Student: The target is a DUF4145 domain-containing protein from Xanthomonadaceae: MFYPRKASIYPPPEPKSDRPDWVWDLGRKDTALSQVIDEMYVARANKLNVLTAIGLRTAFDRASFLLGVDENLSLNKKIEKLVEDGKLGKVEARHIEVAVNAGNAAAHRGWSPDDEQLAALLHVLEQFLRRNFSEPPIGQIGALIPPRPKEKKRGKPPASKAD

The starting minibinder is: SLSKLEKAALRLLKRLAKLASVIDFLSAVPAVFQIAVDTGNKELMKEILKIFLKYIKKKGKKDFTKKEQKKIKKYLKKLKKIIKKH

Folding the sequences together gives this model.
Amino acid sequence: MFYPRKASIYPPPEPKSDRPDWVWDLGRKDTALSQVIDEMYVARANKLNVLTAIGLRTAFDRASFLLGVDENLSLNKKIEKLVEDGKLGKVEARHIEVAVNAGNAAAHRGWSPDDEQLAALLHVLEQFLRRNFSEPPIGQIGALIPPRPKEKKRGKPPASKAD
Amino acid sequence: SLSKLEKAALRLLKRLAKLASVIDFLSAVPAVFQIAVDTGNKELMKEILKIFLKYIKKKGKKDFTKKEQKKIKKYLKKLKKIIKKH
């Protein structure tokens, strides 16, 4: 896959009646994330709440990868890492934990959120994505200065992953 | 012959096949299949089965846990049975 640089296009508007405008910014950063989000909103508009919850969880997981989190961590550990890296506030982390757990329950335990619950969970995800991918992260620029990544442990500490 | 919704659901299923964990993908298959059951759309049912079979083949049977293998067998049996009835 590829995506164009910022010298891109005066696009004629793509017809997307249900999609938030910030999804266009996601497409410039990652096509796979943008496409999951787009199709998730179609599922939501059609009250396919299990699919929407799974898509939400998948979108969060992809976003954490794009923000540099080790893909081998559990989703809860990914949330912790995002807080440590300054990419997620502690209050937002608690809210994202709820969203991830709801996606877990939908996928694994047969729980289906109702429309209001799903809207609340999507709002949390949207705030997280918009802050990290749609707006300049002025305060986060300093937190990213040391990310010459090496030696990221490749999935090893079993002691803290009792989940 | 696929509606806009049905095409979007198939695209989402294909995305989940690439990005989601095995268990999340396996949970999405029946959720998408329910759309085809609700609409009586046999073409969609066959497309979903095709995606599912391709996913299984690409990953290889050895890449699934015992529990996942059992779930795969149950889902394949149910999907094929429903397709024959419609």
């Amino acid at each position: 896959m590829f995506y164009p640089r910022k010298a891109s296009i005066y696009p004629p508007p793509e017809p997307k009646s249900d999609r938030p405008d910030w999804v266009w910014d996601l497409g410039r950063k990652d096509t796979a994330l943008s496409q999951v989000i787009d199709e998730m909103y179609v599922a939501r508009a059609n009250k396919l709440n299990v699919l929407t919850a799974i898509g939400l969880r998948t979108a969060f997981d992809r976003a954490s990868f794009l923000l540099g989190v080790d893909e081998n961590l559990s989703l809860n550990k990914k949330i912790e890492k995002l807080v440590e890296d300054g990419k997620l506030g502690k209050v937002e982390a608690r809210h994202i934990e709820v969203a991830v757990n709801a996606g877990n329950a939908a996928a694994h335990r047969g729980w289906s959120p109702d429309d209001e619950q799903l809207a609340a969970l999507l709002h949390v995800l949207e705030q997280f994505l918009r802050r990290n991918f749609s707006e300049p992260p002025i305060g986060q620029i300093g937190a990213l200065i040391p990310p010459r990544p090496k030696e990221k442990k490749r999935g090893k500490p079993p002691a803290s992953k009792a989940d | 012959s696929l509606s806009k919704l049905e095409k979007a659901a198939l695209r989402l299923l294909k995305r989940l096949a690439k990005l989601a964990s095995v268990i999340d993908f396996l949970s999405a298959v029946p959720a998408v299949f329910q759309i085809a059951v609700d609409t009586g759309n046999k073409e969609l049912m066959k497309e979903i089965l095709k995606i599912f079979l391709k996913y299984i083949k690409k990953k290889g049977k050895k890449d699934f846990t015992k529990k996942e293998q059992k779930k795969i067998k149950k889902y394949l049996k149910k999907l094929k049975k429903i397709i024959k009835k419609h």

Tutor: All structures and binding effects here are computed estimates that only experiments could confirm.

Student: What happens with L19→F and I35→L in the binder?

Tutor: The pair is predicted to be deleterious. In helix 1, F19 keeps leucine's contact with the target's A32 and adds V36, but in helix 2, L35 only grazes the target's L48, where isoleucine packed. The binder shifts, and either substitution could be responsible.

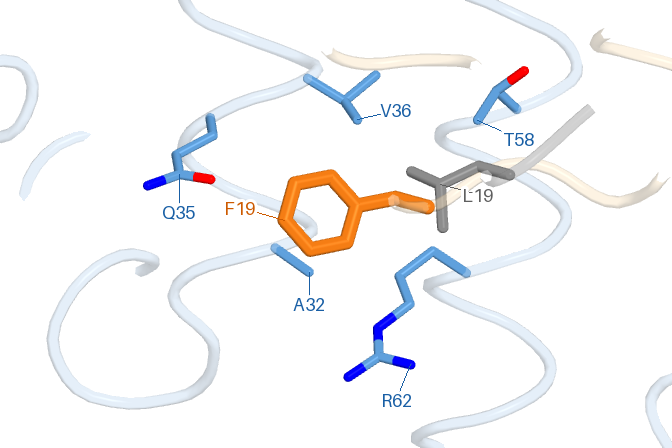
L19→F near the target's A32 and V36, with the old side chain gray, the new one orange and target residues blue. Each close-up shows one of several predicted models, with close polar atoms joined by dashes; only those that persist from model to model count as bonds in the text.

Student: And A8→W with A31→D?

Tutor: The prediction is strongly deleterious. Like alanine, W8 touches the target's V42, and it adds A43, L48 and a hydrogen bond to E39. Yet the binder moves, losing contacts at its L5, R11 and I23. Tryptophan may be too bulky, or D31 may pay for placing a charge against the target's nonpolar V50 and L51.

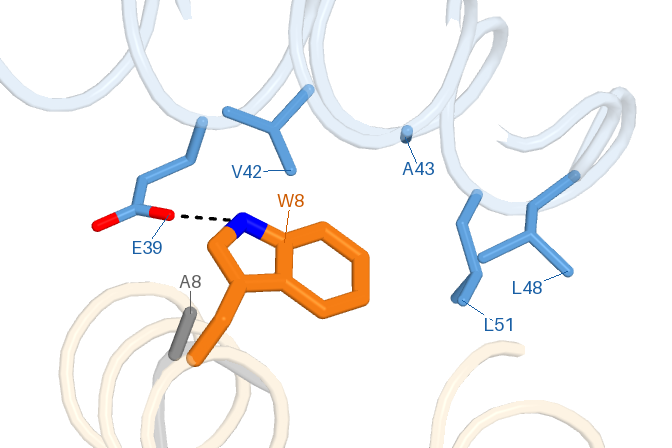
A8→W near the target's E39, V42 and L48, with the old binder overlaid on the new pose.

Student: What about L19→S with D24→Q?

Tutor: This variant is predicted to be deleterious. Serine loses the packing on the target's A32. In helix 2, D24 formed a salt bridge with the target's R57 and a hydrogen bond to H108; uncharged glutamine rests against R57 and hydrogen-bonds to D61 instead. Either loss could matter.

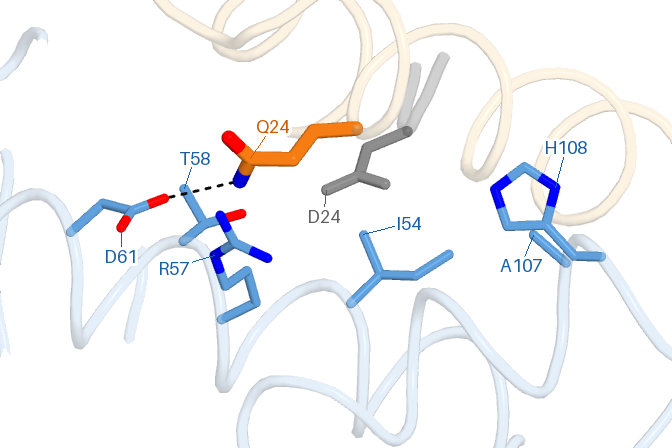
D24→Q among the target's R57, D61 and H108.

Student: And D24→A alone?

Tutor: That is predicted to be strongly deleterious, with no reliable placement of the binder. Alanine can form neither of aspartate's polar interactions, which suggests they help anchor the complex.

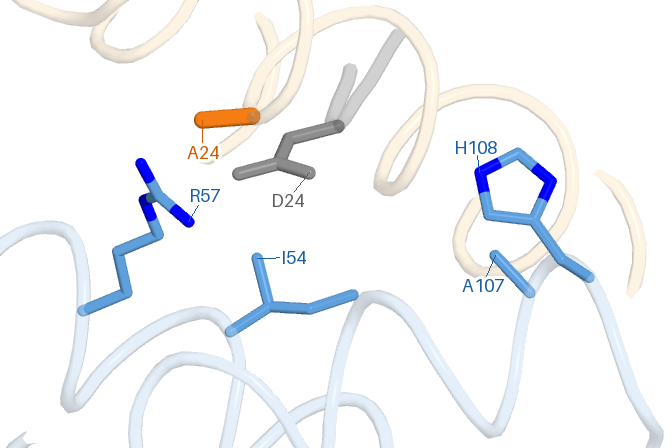
D24→A near the target's R57 and H108.

Student: How does D24→I compare?

Tutor: It too comes out strongly deleterious in the prediction. Isoleucine packs against the target's R57 but cannot pair with its charge, so nonpolar contact seems a poor replacement.

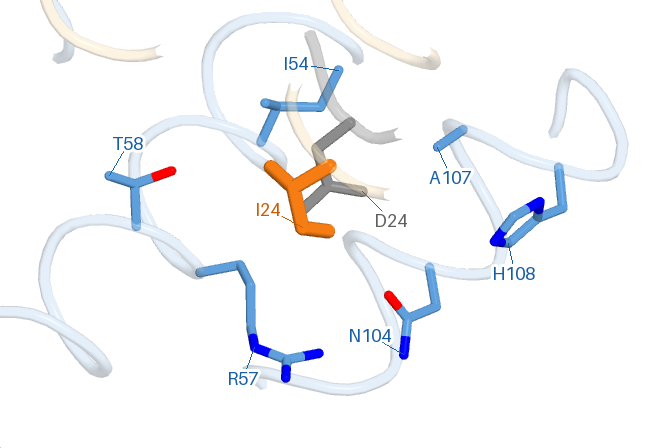
D24→I beside the target's R57 and H108.

Student: What do A20→G and S27→H do?

Tutor: Together they are predicted to be neutral, so the starting sequence remains the working design. Loop residue 20 loses a faint contact with the target's T58. In helix 2, serine hydrogen-bonded to the backbone of the target's A107, whereas histidine lies against A106 in a shifted pose. That bond appears dispensable.

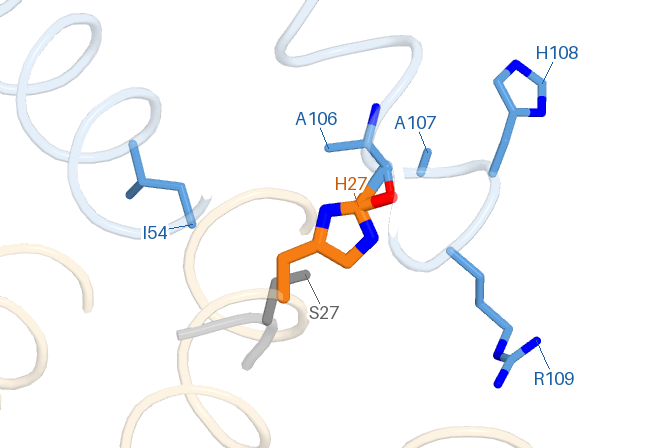
S27→H near the target's A106 and A107.

Student: And R15→P with A20→P?

Tutor: A strongly deleterious effect is predicted, and the binding arrangement becomes uncertain. R15 hydrogen-bonded to the target's Q35, packed on V36 and paired with E39. Proline removes those polar groups and may distort helix 1, though P20 could also strain the loop.

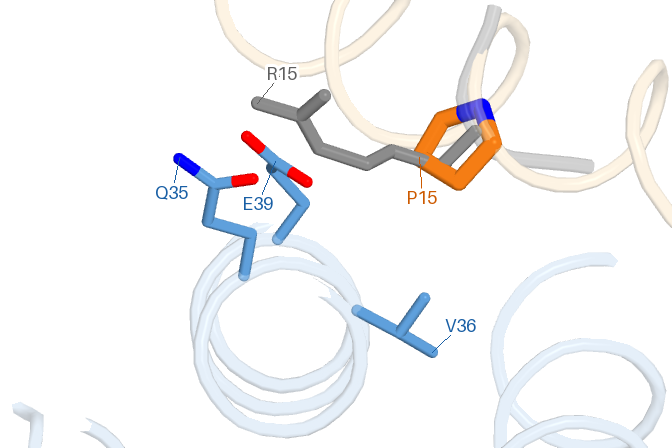
R15→P near the target's Q35, V36 and E39, overlaid on the earlier pose.

Student: What about L12→A with D24→E?

Tutor: Again the prediction is strongly deleterious, without a dependable pose. L12, in helix 1, packed against the target's E39, and alanine offers much less surface. Glutamate keeps the charge at 24 but lengthens the side chain. This variant cannot separate the two.

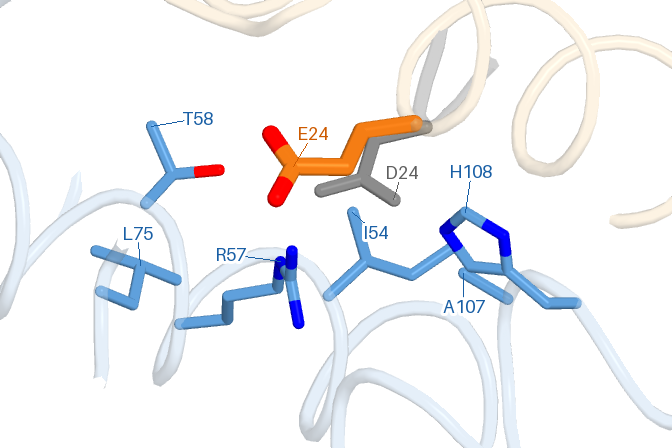
D24→E near the target's R57 and H108, overlaid on the earlier pose.

Student: And D24→E with I35→V?

Tutor: This pair is predicted to be neutral and is not kept. E24 retains the salt bridge to the target's R57 without the H108 hydrogen bond, while V35 only brushes the target's L48 and L51. Negative charge thus seems the key at 24, and L12→A becomes the likelier culprit in the previous variant.

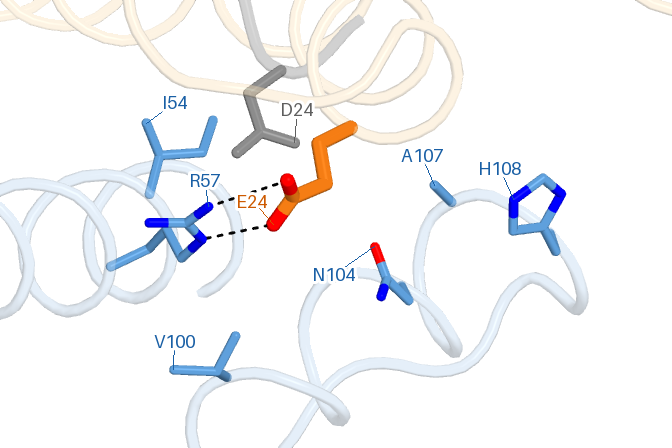
D24→E beside the target's R57.

Student: What does K4→P do?

Tutor: It is predicted to be beneficial and enters the working design. Lysine had no stable contact, and proline just grazes the target's N46, though the binder's L12 and A20 now pack on the target's L51 and T58. Proline is often tolerated near the start of a helix and may help seat this one, but its own contact explains little.

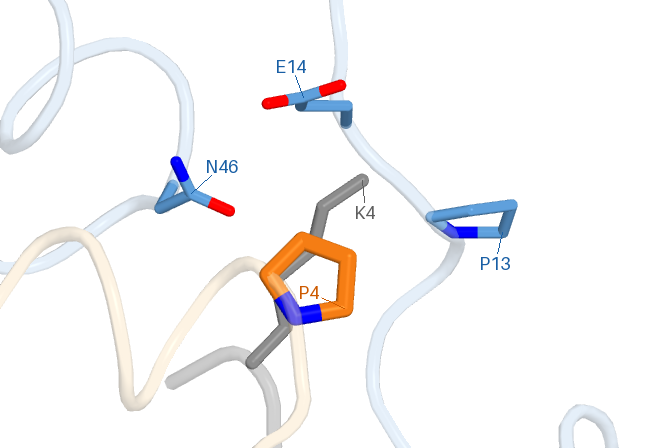
K4→P near the target's N46.

Student: From there, P4→Q with L5→E?

Tutor: The predicted effect is neutral, so P4 and L5 stay. Glutamine skims the target's N46 as proline did. Leucine packed on the target's N46 and L48; glutamate keeps only L48, while the binder's A8 picks up N46.

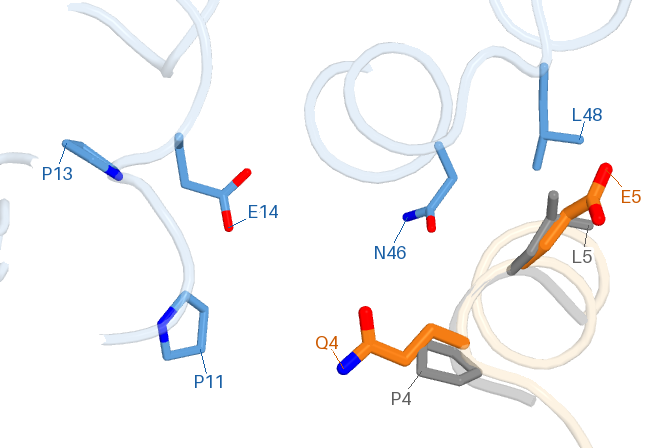
P4→Q and L5→E near the target's N46 and L48.

Student: And S1→W with R15→T?

Tutor: These are also predicted to be neutral, and neither is kept. Residue 1 has no lasting contact either way. Threonine preserves arginine's contacts with the target's Q35 and V36 and hydrogen-bonds to E39, so positive charge seems optional here.

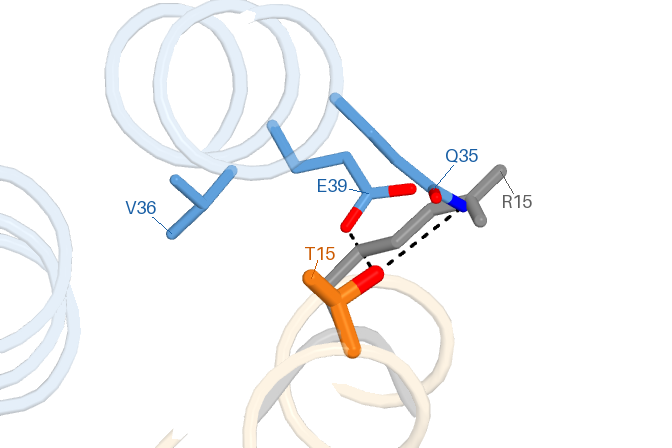
R15→T beside the target's Q35, V36 and E39.

Student: What about S27→N with A31→L?

Tutor: The variant is predicted to be deleterious. Asparagine loses serine's hydrogen bonds to the target's A107 and H108. Leucine adds the target's V50 to alanine's L51 contact, as D31 did. Both enlargements at 31 accompany poorer predictions, hinting at limited room, but neither came alone.

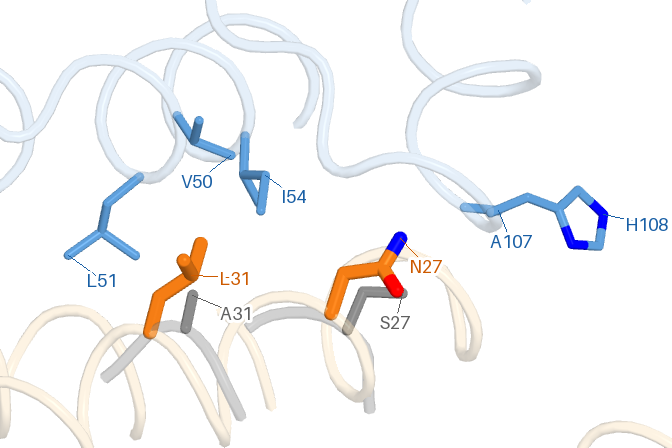
S27→N and A31→L near the target's V50, L51 and A107.

Student: And I23→T with A28→L?

Tutor: They are predicted to be strongly deleterious, leaving the binder's position unresolved. Both lie in helix 2, where I23 packed on the target's H108 and A28 lightly touched L51 and I54. Threonine offers less nonpolar surface, and leucine may crowd the interface.

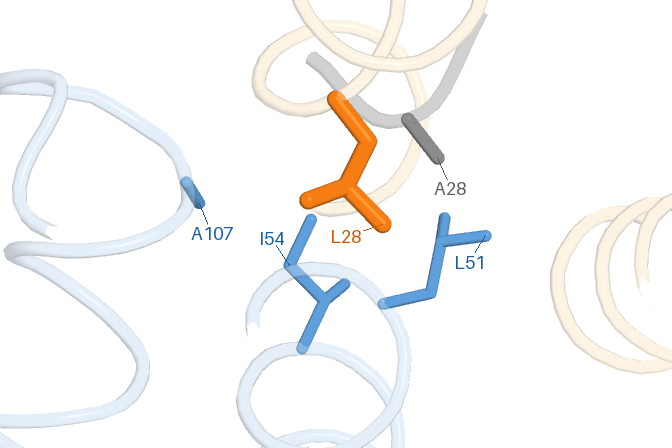
A28→L near the target's L51 and I54, overlaid on the earlier pose.

Student: How about A28→L with L5→A?

Tutor: Strongly deleterious is the prediction here too. A5 keeps the target's N46 but loses L48. L28 packs on the target's I54, while the binder's A8, L16 and A20 lose contacts. As the shared substitution, L28 is suspect, perhaps wedging the proteins apart, although the partner substitutions may contribute.

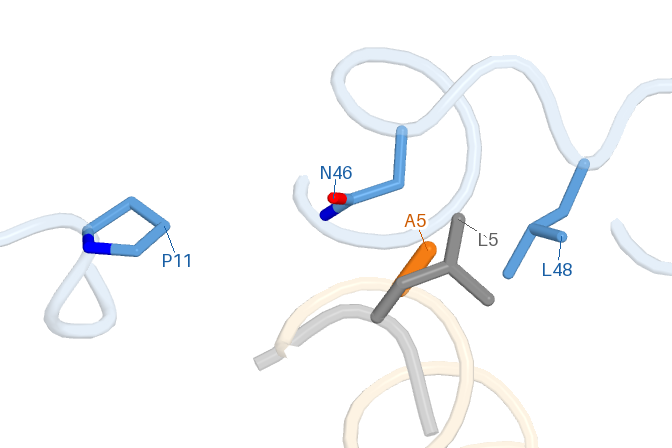
L5→A near the target's N46 and L48.

Student: What about L5→R with V32→A?

Tutor: This pair is predicted to be beneficial, and both join the working design. Arginine's long side chain keeps leucine's packing on the target's N46 and L48, and the residue adds hydrogen bonds to N46, including to its backbone. In helix 2, A32 still packs on the target's L51, as valine did. The new bonds or the reduced bulk could explain the gain.

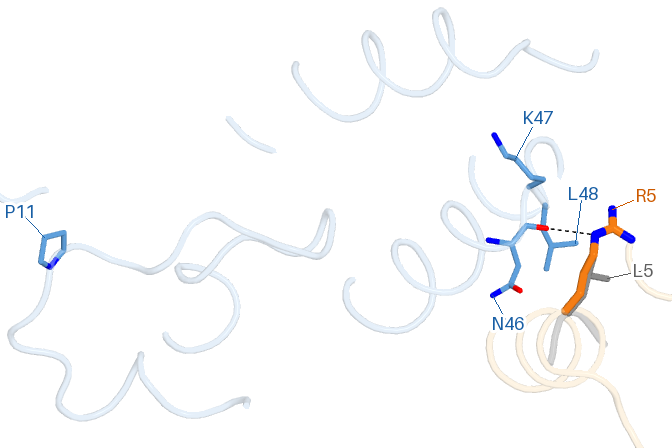
L5→R beside the target's N46 and L48.

Student: And S27→G with Y75→D?

Tutor: The prediction is beneficial, and both are carried forward. Glycine gives up serine's hydrogen bond to the target's H108 and makes only light contacts, but the backbone of the binder's I23 now bonds to H108. Removing the side chain may permit that fit. Position 75, in helix 4, has no stable target contact before or after, though an indirect contribution is possible.

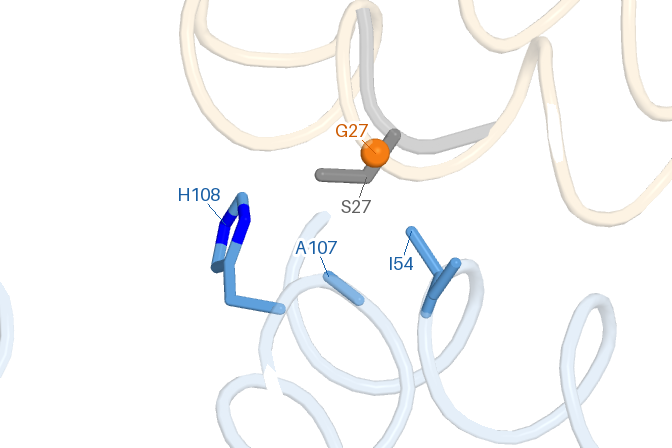
S27→G near the target's I54, A107 and H108.

Student: What does R15→Q do?

Tutor: It is predicted to be neutral, so R15 stays. Glutamine still packs on the target's Q35, V36 and E39, without the hydrogen bond or salt bridge. As with threonine, the charge appears dispensable.

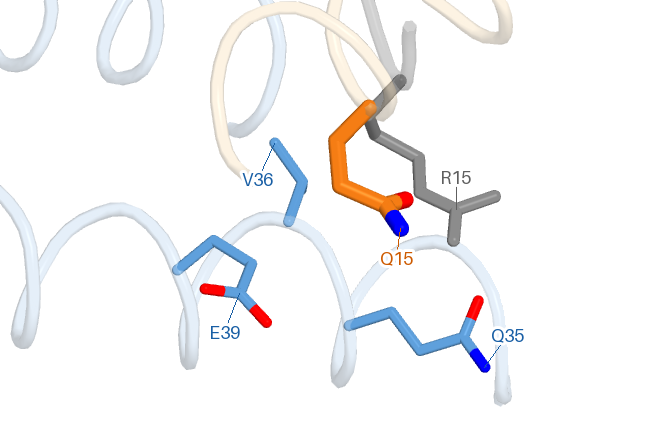
R15→Q beside the target's Q35, V36 and E39.

Student: Which design is best overall?

Tutor: The one carrying K4→P, L5→R, S27→G, V32→A and Y75→D. It is predicted to be far better than the start, with a confidently modelled interface: SLSPREKAALRLLKRLAKLASVIDFLGAVPAAFQIAVDTGNKELMKEILKIFLKYIKKKGKKDFTKKEQKKIKKDLKKLKKIIKKH

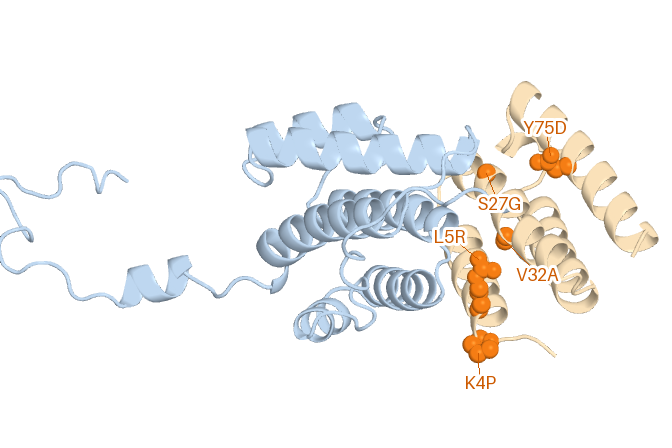
The final complex, with the target pale blue, the binder pale orange and the changed side chains as orange spheres.

Student: What does this target want from a binder?

Tutor: The predictions most clearly favor an acidic residue at binder position 24, facing the target's R57. Nonpolar residues line much of the remaining interface: L12 against the target's E39 and L51, L16 against I54 and T58, L19 against A32 and V36, I23 against H108, and I35 against L48.

Near the target's N46, the predictions favor proline at binder position 4 and arginine at 5, while 15 accepts arginine, threonine or glutamine. They lean toward small residues at 8, 27, 28, 31 and 32, though that evidence, like the case for R5, comes from paired substitutions. They argue against removing the charge at 24 and, less certainly, against shrinking L12, placing proline at 15 or adding bulk at 8, 28 or 31.